The starting design was an antibody Fv modelled against a TonB C-terminal domain-containing protein from an unclassified Bacteroidota organism, with its binding loops gathered around an acidic stretch where a loop of the target enters a helix. All the structures and binding effects described here came from prediction rather than from work at the bench.

The target, possibly one domain of a larger protein: MSMKKLFLIFLLLSSIPVNADKKPLIEDYDEVVATAKTAIQKSIEAPEGELYLFVQENKISGRFEFELTIHEKGLVATVFVKSNEGGSIQSQNKLKDFVKNIKFDFKMPKGKSYKFSYLFNFS

The starting design: VH: QVQLQQPGAELVKPGASVKLSCKASGYTFTSYKMHWVKQRPGRGLEWIGRIRPKNGETAYNEKFKSKATLQVDKPSSTAYMQLSSLTSEDSAVYYCARSLSKRFTSMAYWGQGTTLTVSS VL: QAVVTQESALTTSPGETVTLTCRSSTGAVHNGQSVNWVQEKPDHLFTGLIGGENNRVPGVPARFSGSLIGDKAALTITGGQTEDEAIYFCALLLGLERVFGGGTKLTVL

Modelled complex:
């Protein structure tokens, strides 16, 4: 599957199941981080997880620690690479682009942005 | 200094509803979340849900969404849990617990619990 | 549904260090699950010990510490005392829901 097809499928899935007027508001740091990490973990799960499929298609390997900053509308504002063990630069950049385009199914109070680290282990 | 006062016991009949109370003191009531937890003898703990007193926003354990309703009364600094359609499975001790901080919802300070007995 | 697993019972002695563990059926426990350790003493006396990012609740003795060890959350009691005989529960934040483990009965002989 090409990058364009995967991005299109991801964007369609992100927009279809979520109504912006029904997105839950999550205000507490730990609940935001827990909800975001649960969503990421679910996307890694075989056989249907979006990130799982992306990793298989693109042959991504390595252990990557990224720091994500989540924008108040549930979008990823920034992705900072904290470490890369055993991954190619191409793997890192593809994964970083995927993560940057994640759309979470929640919102936060105006003016809030929360950051957390996630270890992506594709060994 | 943080105190959560709960009645010691409630006796109710099957099929009825009950409203359990948790009166808070020693802190700013609207700044911290209130949790509710169920304990049955020999069965450990079940988290029921939590409420944000400032705006009434709730989150529930899926198992309790049709059983429990969390509410607050800000003027009296009191949190409530209503349990509906009571059965013997609802006989338990119920605790309220306050969150650790404004950032973390960990259960830090606990009430002494209310023993609910559902009996014919 | 997610299951949180703890040792059913552990025995220690005064002055010894003991470690209680907490495991999730959903995978390795990570700091984003806001691990919560709670102590139950007789007559339903519950005390929060650890919350947030392994932060001790104010007033809890320094001998209690929380950590992640391998894929589990851990509560370590360094230099345990006889009053530490209790049941210890962990709870993990999974999304917006908290899930308790079955509790560990700690005996101090």
């Amino acid at each position: 599957m090409s990058m364009k097809k995967l991005f299109l499928i991801f964007l369609l899935l992100s927009s279809i199941p979520v109504n912006a007027d029904k997105k839950p508001l999550i205000e507490d740091y730990d609940e935001v981080v827990a909800t975001a990490k649960t969503a990421i973990q679910k996307s890694i799960e075989a056989p249907e997880g979006e990130l799982y499929l992306f990793v298989q298609e693109n042959k991504i390997s390595g252990r990557f620690e990224f720091e994500l900053t989540i924008h108040e509308k549930g979008l990823v504002a920034t992705v900072f690479v904290k470490s890369n063990e055993g991954g190619s630069i191409q793997s890192q950049n593809k994964l970083k682009d995927f993560v940057k385009n994640i759309k979470f199914d929640f919102k936060m109070p105006k003016g809030k942005s929360y950051k957390f680290s996630y270890l992506f282990n594709f060994s | 200094q943080v105190q959560l006062q709960q009645p010691g016991a409630e006796l109710v009949k099957p099929g009825a509803s009950v409203k359990l109370s948790c009166k808070a003191s020693g802190y700013t009531f609207t700044s911290y979340k209130m949790h509710w937890v169920k304990q049955r003898p020999g069965r450990g703990l079940e988290w029921i849900g939590r409420i944000r007193p400032k705006n009434g926003e709730t989150a529930y354990n899926e198992k309790f969404k049709s059983k429990a309703t969390l509410q607050v009364d800000k003027p009296s600094s009191t949190a409530y849990m209503q349990l509906s359609s009571l059965t013997s499975e609802d006989s338990a001790v119920y605790y309220c617990a306050r969150s650790l901080s404004k950032r973390f919802t960990s259960m830090a300070y606990w009430g002494q619990g209310t023993t609910l007995t559902v009996s014919s | 549904q997610a299951v949180v697993t703890q040792e059913s019972a552990l025995t220690t002695s005064p002055g010894e260090t003991v470690t209680l563990t907490c495991r999730s059926s959903t995978g390795a426990v990570h700091n984003g699950q806001s691990v919560n350790w709670v102590q139950e003493k007789p007559d339903h006396l519950f005390t929060g010990l650890i919350g947030g990012e392994n932060n001790r609740v104010p007033g809890v003795p320094a001998r209690f510490s929380g950590s992640l060890i391998g894929d589990k959350a851990a509560l370590t009691i360094t230099g345990g005392q006889t009053e530490d005989e209790a049941i210890y529960f962990c709870a993990l934040l999974l999304g917006l829901e908290r899930v308790f483990g079955g509790g560990t009965k700690l005996t101090v002989l």

Numbering is sequential along each chain. Residues marked HC or LC belong to the antibody's heavy or light chain, and unmarked ones to the target.

HC Lys33, HC Arg50 and HC Arg52 formed salt bridges to a patch made of Glu27, Asp28 and Glu31. The third heavy-chain loop lay across Tyr29 and Asp30, the latter also held by LC Ser34 and LC Arg98. The light chain continued along the helix to Lys37 and Thr38.

The first variant was HC Phe104→Arg + LC Leu96→Ser. The phenylalanine had rested against Tyr29 and Asp30, and the leucine against Ile26 and Glu31. The result was a large predicted loss, with no dependable placement of the antibody. Giving up nonpolar surface on both chains may have been too costly, though neither replacement could be blamed individually.

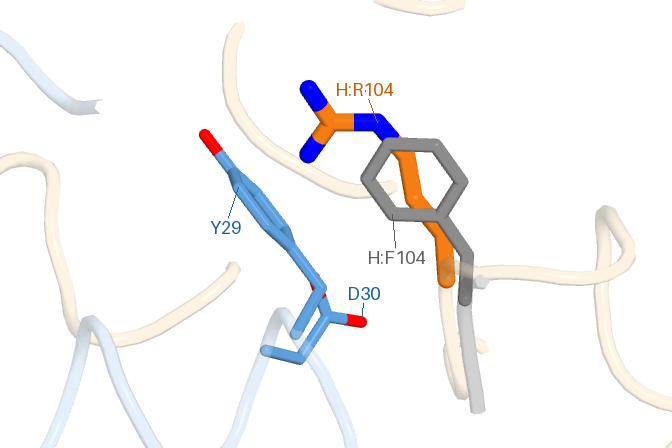
HC Phe104→Arg beside Tyr29 and Asp30, with the old side chain gray, the new one orange and target residues blue. These views use one predicted model apiece and draw its polar contacts as dashes; only those that persist from model to model count as bonds in the text.

Next came HC Glu57→Asn + LC Gly95→Ala. The glutamate had only grazed Leu25, while the glycine's backbone hydrogen-bonded to Thr38. This brought a predicted gain and became the working design. HC Asn57 hydrogen-bonded to Glu27, whereas LC Ala95 found no lasting partner, and HC Arg103 and HC Thr105 each gave up some contact. Exchanging an acid for a neutral hydrogen-bond donor beside an acidic loop plausibly helped, but the alanine's share was unknown.

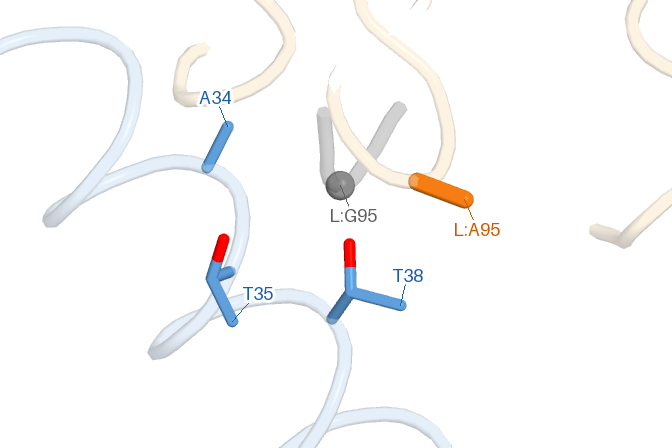
LC Gly95→Ala near Ala34, Thr35 and Thr38.

HC Lys33→Arg + HC Thr105→Arg changed the lysine paired with Asp28 and a threonine that lay against Asp28 and hydrogen-bonded to Asp30 through both backbone and side chain. The predicted loss was large, and the complex could not be modelled reliably. Positive charge should suit this patch, so the trouble may have been bulk where the threonine had fitted closely.

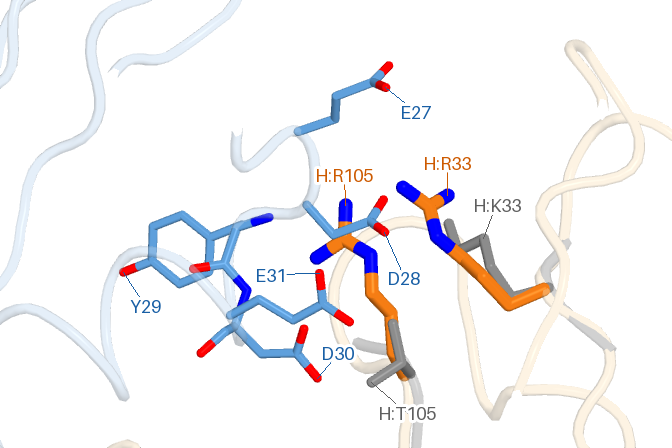
HC Thr105→Arg and HC Lys33→Arg laid onto the earlier design's pose, with target residues Glu27 through Glu31.

In HC Arg52→Lys + LC Leu96→Ala, the arginine had bridged Glu27 and Asp28, and the leucine had covered Ile26 and Glu31. A predicted loss followed, leaving the binding geometry uncertain. Lysine keeps the charge but lacks arginine's broad guanidinium group, and alanine has little of leucine's reach; either could have mattered.

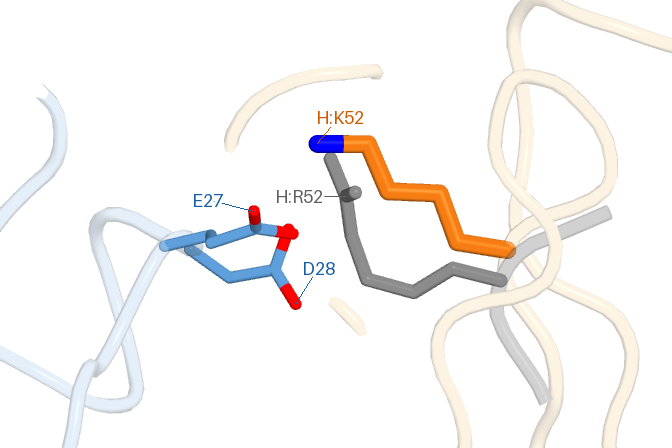
HC Arg52→Lys with Glu27 and Asp28.

HC Asn57→Glu + HC Thr105→Ser altered the residues hydrogen-bonded to Glu27 and Asp30, respectively. It produced a large predicted loss and no trustworthy arrangement of the partners. The returning acid may have repelled Glu27, while serine, despite keeping a hydroxyl, lacked the methyl that might help seat threonine.

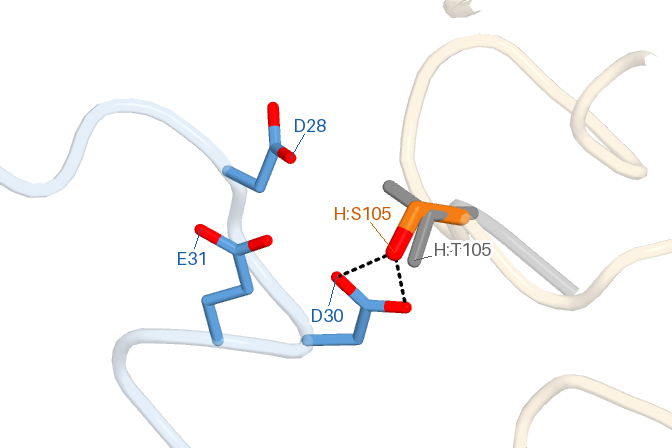
HC Thr105→Ser among Asp28, Asp30 and Glu31.

HC Thr105→Arg + LC His30→Glu paired a replacement at the Asp30 contact with one at a histidine that leaned on Lys37 and hydrogen-bonded to Thr38. Here too the predicted loss was large, with the docking unresolved. Sharing HC Arg105 with an earlier variant made crowding there a reasonable suspect, although the histidine's removal could have contributed.

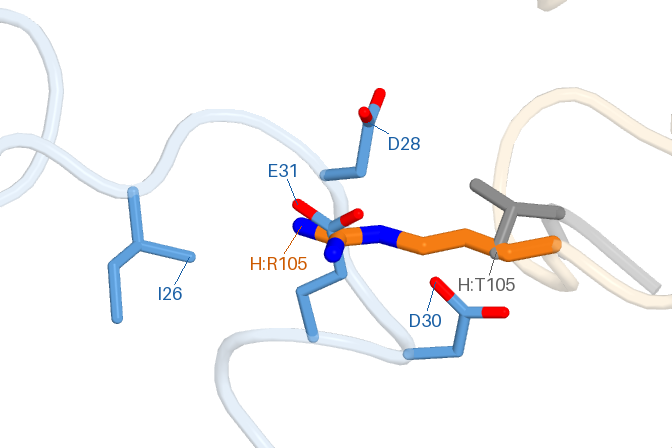
HC Thr105→Arg laid onto the earlier design's pose, with Ile26, Asp28, Asp30 and Glu31.

HC Thr105→Val tested the threonine against Asp28 and Asp30 by itself. That alone caused a large predicted loss, and no credible complex emerged. Valine is nearly the same shape but has a methyl in place of the hydroxyl. The likely cost was losing a hydrogen bond while also pressing a nonpolar group against a carboxylate.

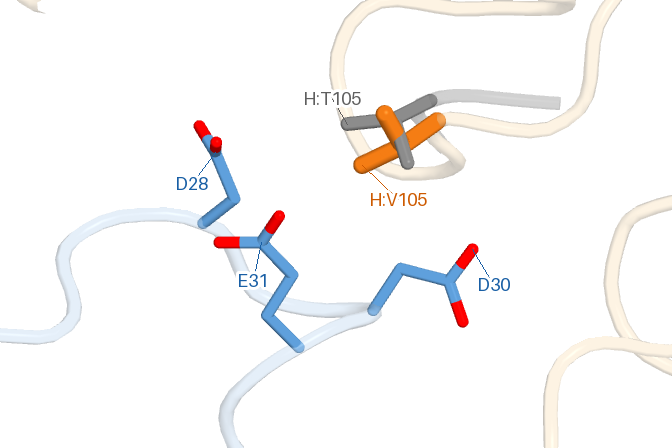
HC Thr105→Val with Asp28, Asp30 and Glu31.

HC Arg103→Lys replaced a residue that lay along Tyr29 and shared a backbone hydrogen bond with Asp30. Predicted binding was essentially unchanged, so the arginine stayed. Lysine still lay along Tyr29, although the backbone bond was absent, suggesting that either long side chain could serve against the ring.

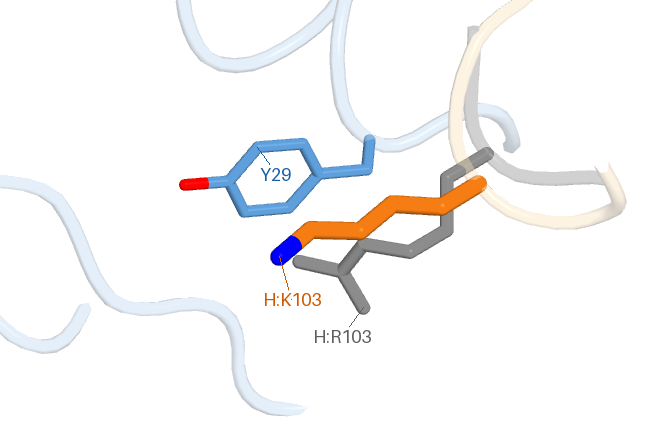
HC Arg103→Lys beside Tyr29.

HC Arg103→Ile + HC Phe104→Arg changed the neighbouring residues that together covered Tyr29 and Asp30. The pair gave a predicted loss. Both newcomers touched Tyr29, with the isoleucine also bonding to its backbone, but neither engaged Asp30. Elsewhere, HC Asn57 let go of Glu27 and LC Leu96 of Ile26, while HC Arg52 and HC Thr105 picked up Glu31. The interface seemed to have shifted, with the new contacts failing to repay the old.

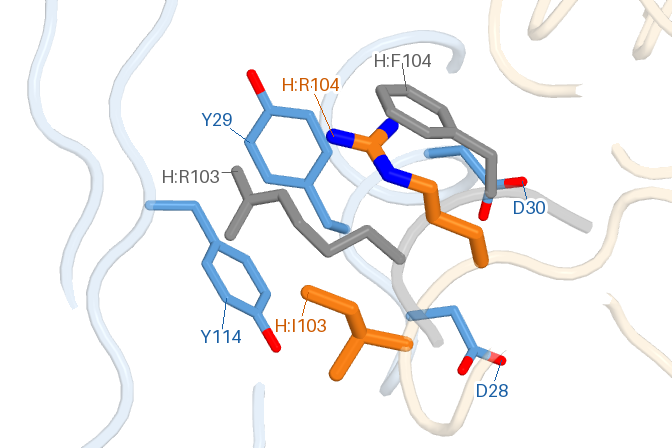
HC Arg103→Ile and HC Phe104→Arg with Asp28, Tyr29, Asp30 and Tyr114.

The next variant was HC Arg52→Ile + HC Thr105→Ala + LC Gly32→Tyr. These positions had supplied salt bridges to Glu27 and Asp28, hydrogen bonds to Asp30, and a backbone bond to Ala34, respectively. The outcome was a predicted loss. Isoleucine touched Glu27 without any charge pairing, alanine held Asp30 only through its backbone, and tyrosine made no persistent contact. The missing polar interactions were a plausible cause. Still, the complex held together without the threonine's hydroxyl, hinting that valine's problem had also involved its extra nonpolar bulk.

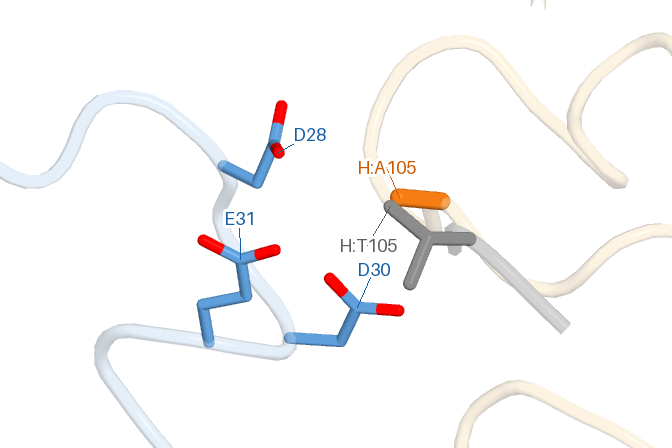
HC Thr105→Ala with Asp28, Asp30 and Glu31.

HC Lys33→Asp + LC Leu96→Ile reversed the charge facing Asp28 and reshaped the side chain against Ile26 and Glu31. The prediction hardly moved, and the working design was retained. The aspartate sat near the like charges of Asp28 and Glu31, and the isoleucine kept only Ile26. HC Arg103 and HC Thr105 regained contacts with Tyr29 and Glu31, while LC Asn31 lost a hydrogen bond to Lys37. Apparently the lysine's salt bridge was dispensable, or its removal was compensated.

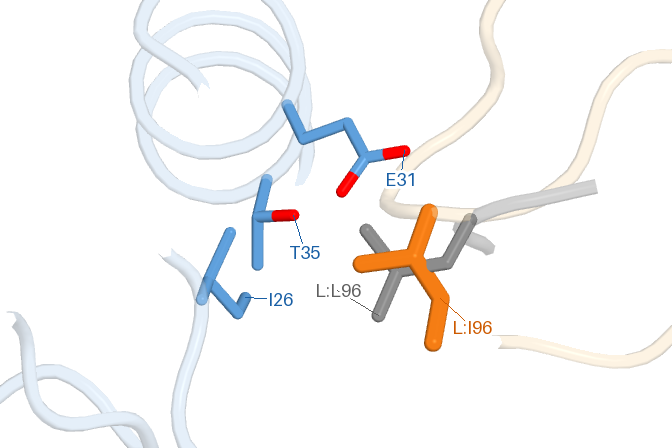
LC Leu96→Ile near Ile26, Glu31 and Thr35.

HC Lys33→Ser + HC Arg103→Lys + LC Leu94→Tyr involved the partner of Asp28, the arginine at Tyr29 and Asp30, and a leucine with no regular target contact. A predicted gain made this the working design. The serine merely brushed Asp28, the lysine lay on Tyr29 and bonded to the backbones of Tyr29 and Asp30, and the tyrosine stayed clear of the target. HC Asn57 added a bond to the Leu25 backbone, and LC Ala95 settled against Thr35. Since HC Lys103 alone had been neutral, the other replacements or the combination may have improved how the loops sat.

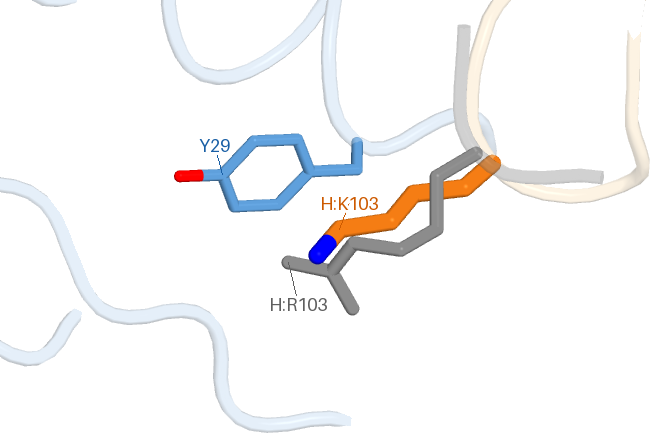
HC Arg103→Lys next to Tyr29.

In HC Phe104→Trp + HC Ser106→Gly + LC Ser34→Asp, all the original residues were near Asp30: the phenylalanine covered it and Tyr29, the HC serine skimmed it, and the LC serine hydrogen-bonded to it. There was a large predicted loss, without a convincing bound structure. An acid facing Asp30 was the obvious suspect, though tryptophan's size or glycine's flexibility might also have hurt.

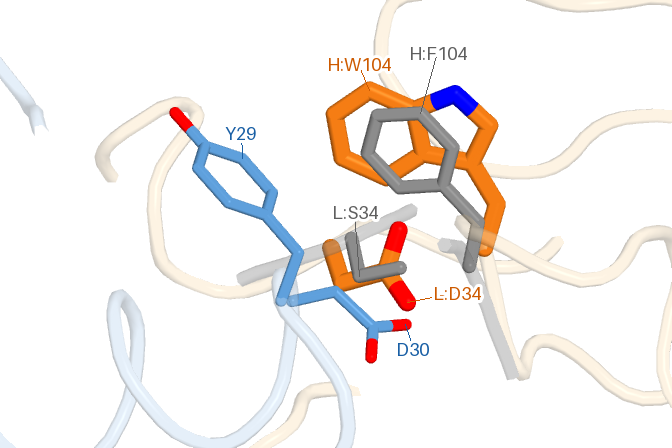
HC Phe104→Trp and LC Ser34→Asp with Tyr29 and Asp30.

HC Asn57→Glu + LC Ala95→Gly restored the starting residues where asparagine now bonded to Leu25 and Glu27 and alanine touched Thr35. The reversal gave a predicted loss. Glutamate only grazed Leu25, and glycine made glancing contacts along the helix. This supported the value of the earlier pair without separating its members.

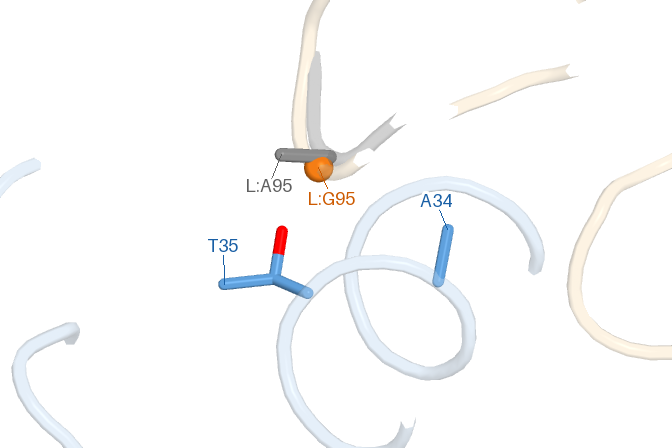
LC Ala95→Gly by Ala34 and Thr35.

HC Phe104→Leu removed the ring lying against Tyr29 and Asp30. It made no appreciable predicted difference and was not carried forward. Leucine kept only the Asp30 contact, implying that aromatic contact with Tyr29 was not essential here.

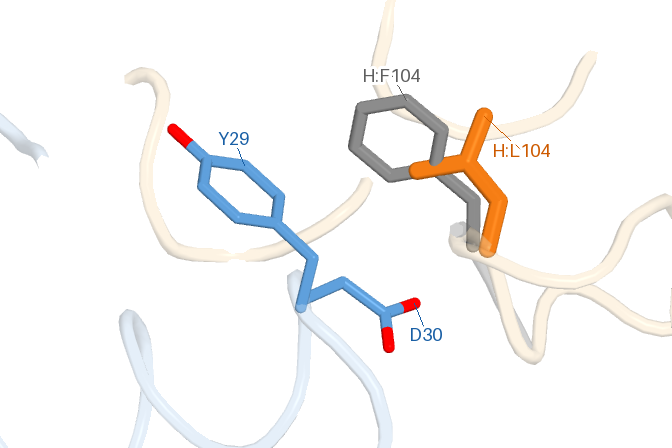
HC Phe104→Leu with Tyr29 and Asp30.

LC Glu53→Arg + LC Ala95→Val changed a glutamate at the fringe of Tyr29 and the alanine against Thr35. The variant showed a large predicted loss, and its position on the target was poorly defined. A branched side chain may not have fitted so near the helix, but the charge reversal could also have been responsible.

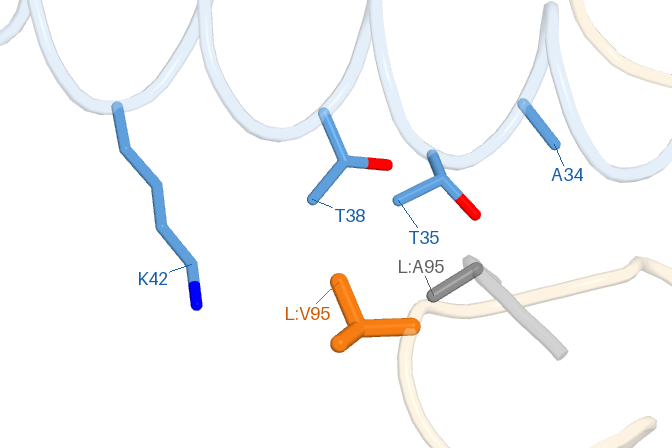
LC Ala95→Val laid onto the earlier design's pose, with Ala34, Thr35, Thr38 and Lys42.

LC Asn31→Asp replaced an amide that by then made only slight contact with Lys37. It yielded a predicted gain and was kept. The aspartate formed a salt bridge with Lys37, and LC Arg98 came to rest against Glu31. Because this replacement stood alone and barely altered shape, charge complementarity was the likeliest explanation.

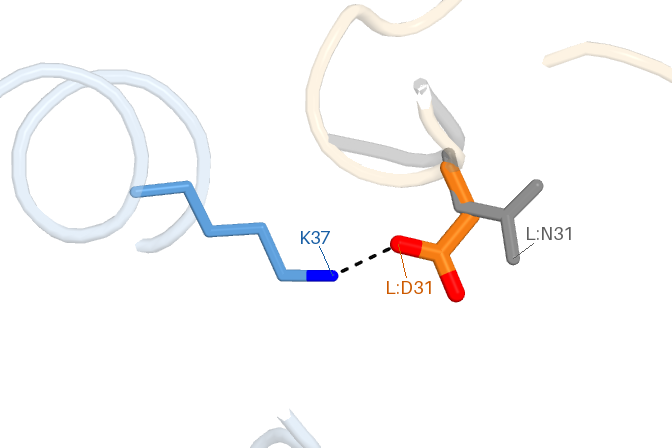
LC Asn31→Asp with Lys37.

That variant was the best overall, a large predicted gain over the start, although its interface was modelled with only moderate confidence. It carried HC Lys33→Ser + HC Glu57→Asn + HC Arg103→Lys + LC Asn31→Asp + LC Leu94→Tyr + LC Gly95→Ala.

The final design: VH: QVQLQQPGAELVKPGASVKLSCKASGYTFTSYSMHWVKQRPGRGLEWIGRIRPKNGNTAYNEKFKSKATLQVDKPSSTAYMQLSSLTSEDSAVYYCARSLSKKFTSMAYWGQGTTLTVSS VL: QAVVTQESALTTSPGETVTLTCRSSTGAVHDGQSVNWVQEKPDHLFTGLIGGENNRVPGVPARFSGSLIGDKAALTITGGQTEDEAIYFCALLYALERVFGGGTKLTVL

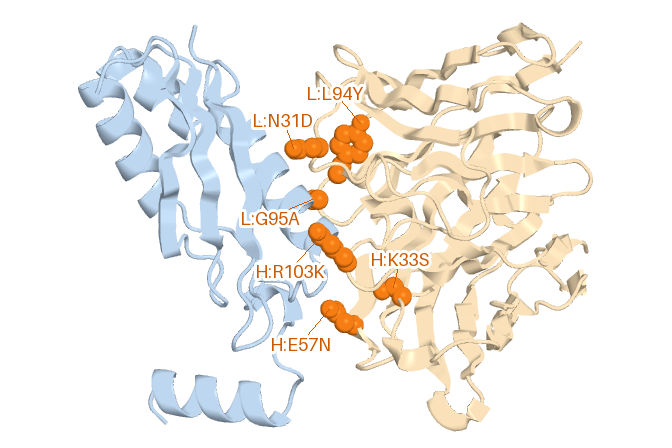
The whole final complex, with the target pale blue, the binder pale orange and side chains that differ from the start as orange spheres.

Taken together, the predictions favored matching charge locally. The acidic patch was best met by HC Arg50, HC Arg52 and LC Arg98, with neutral donors at HC Asn55 and HC Asn57, while Lys37 favored an acid at LC 31. Asp30 appeared central, held by the small hydroxyl side chains of HC Thr105 and LC Ser34. The threonine had the clearest support, since every variant replacing it showed a predicted loss.

Around that polar core, the predictions favored arginine or lysine at HC 103 along Tyr29, phenylalanine or leucine at HC 104, leucine or isoleucine at LC 96 against Ile26, and alanine at LC 95 against Thr35. HC 33 did not need a positive charge. Valine at HC 105 was clearly disfavored. On the weaker evidence of combined replacements, so were bulk at HC 105 or LC 95, acids at HC 57 or LC 34, removing HC Arg52, and trimming LC Leu96.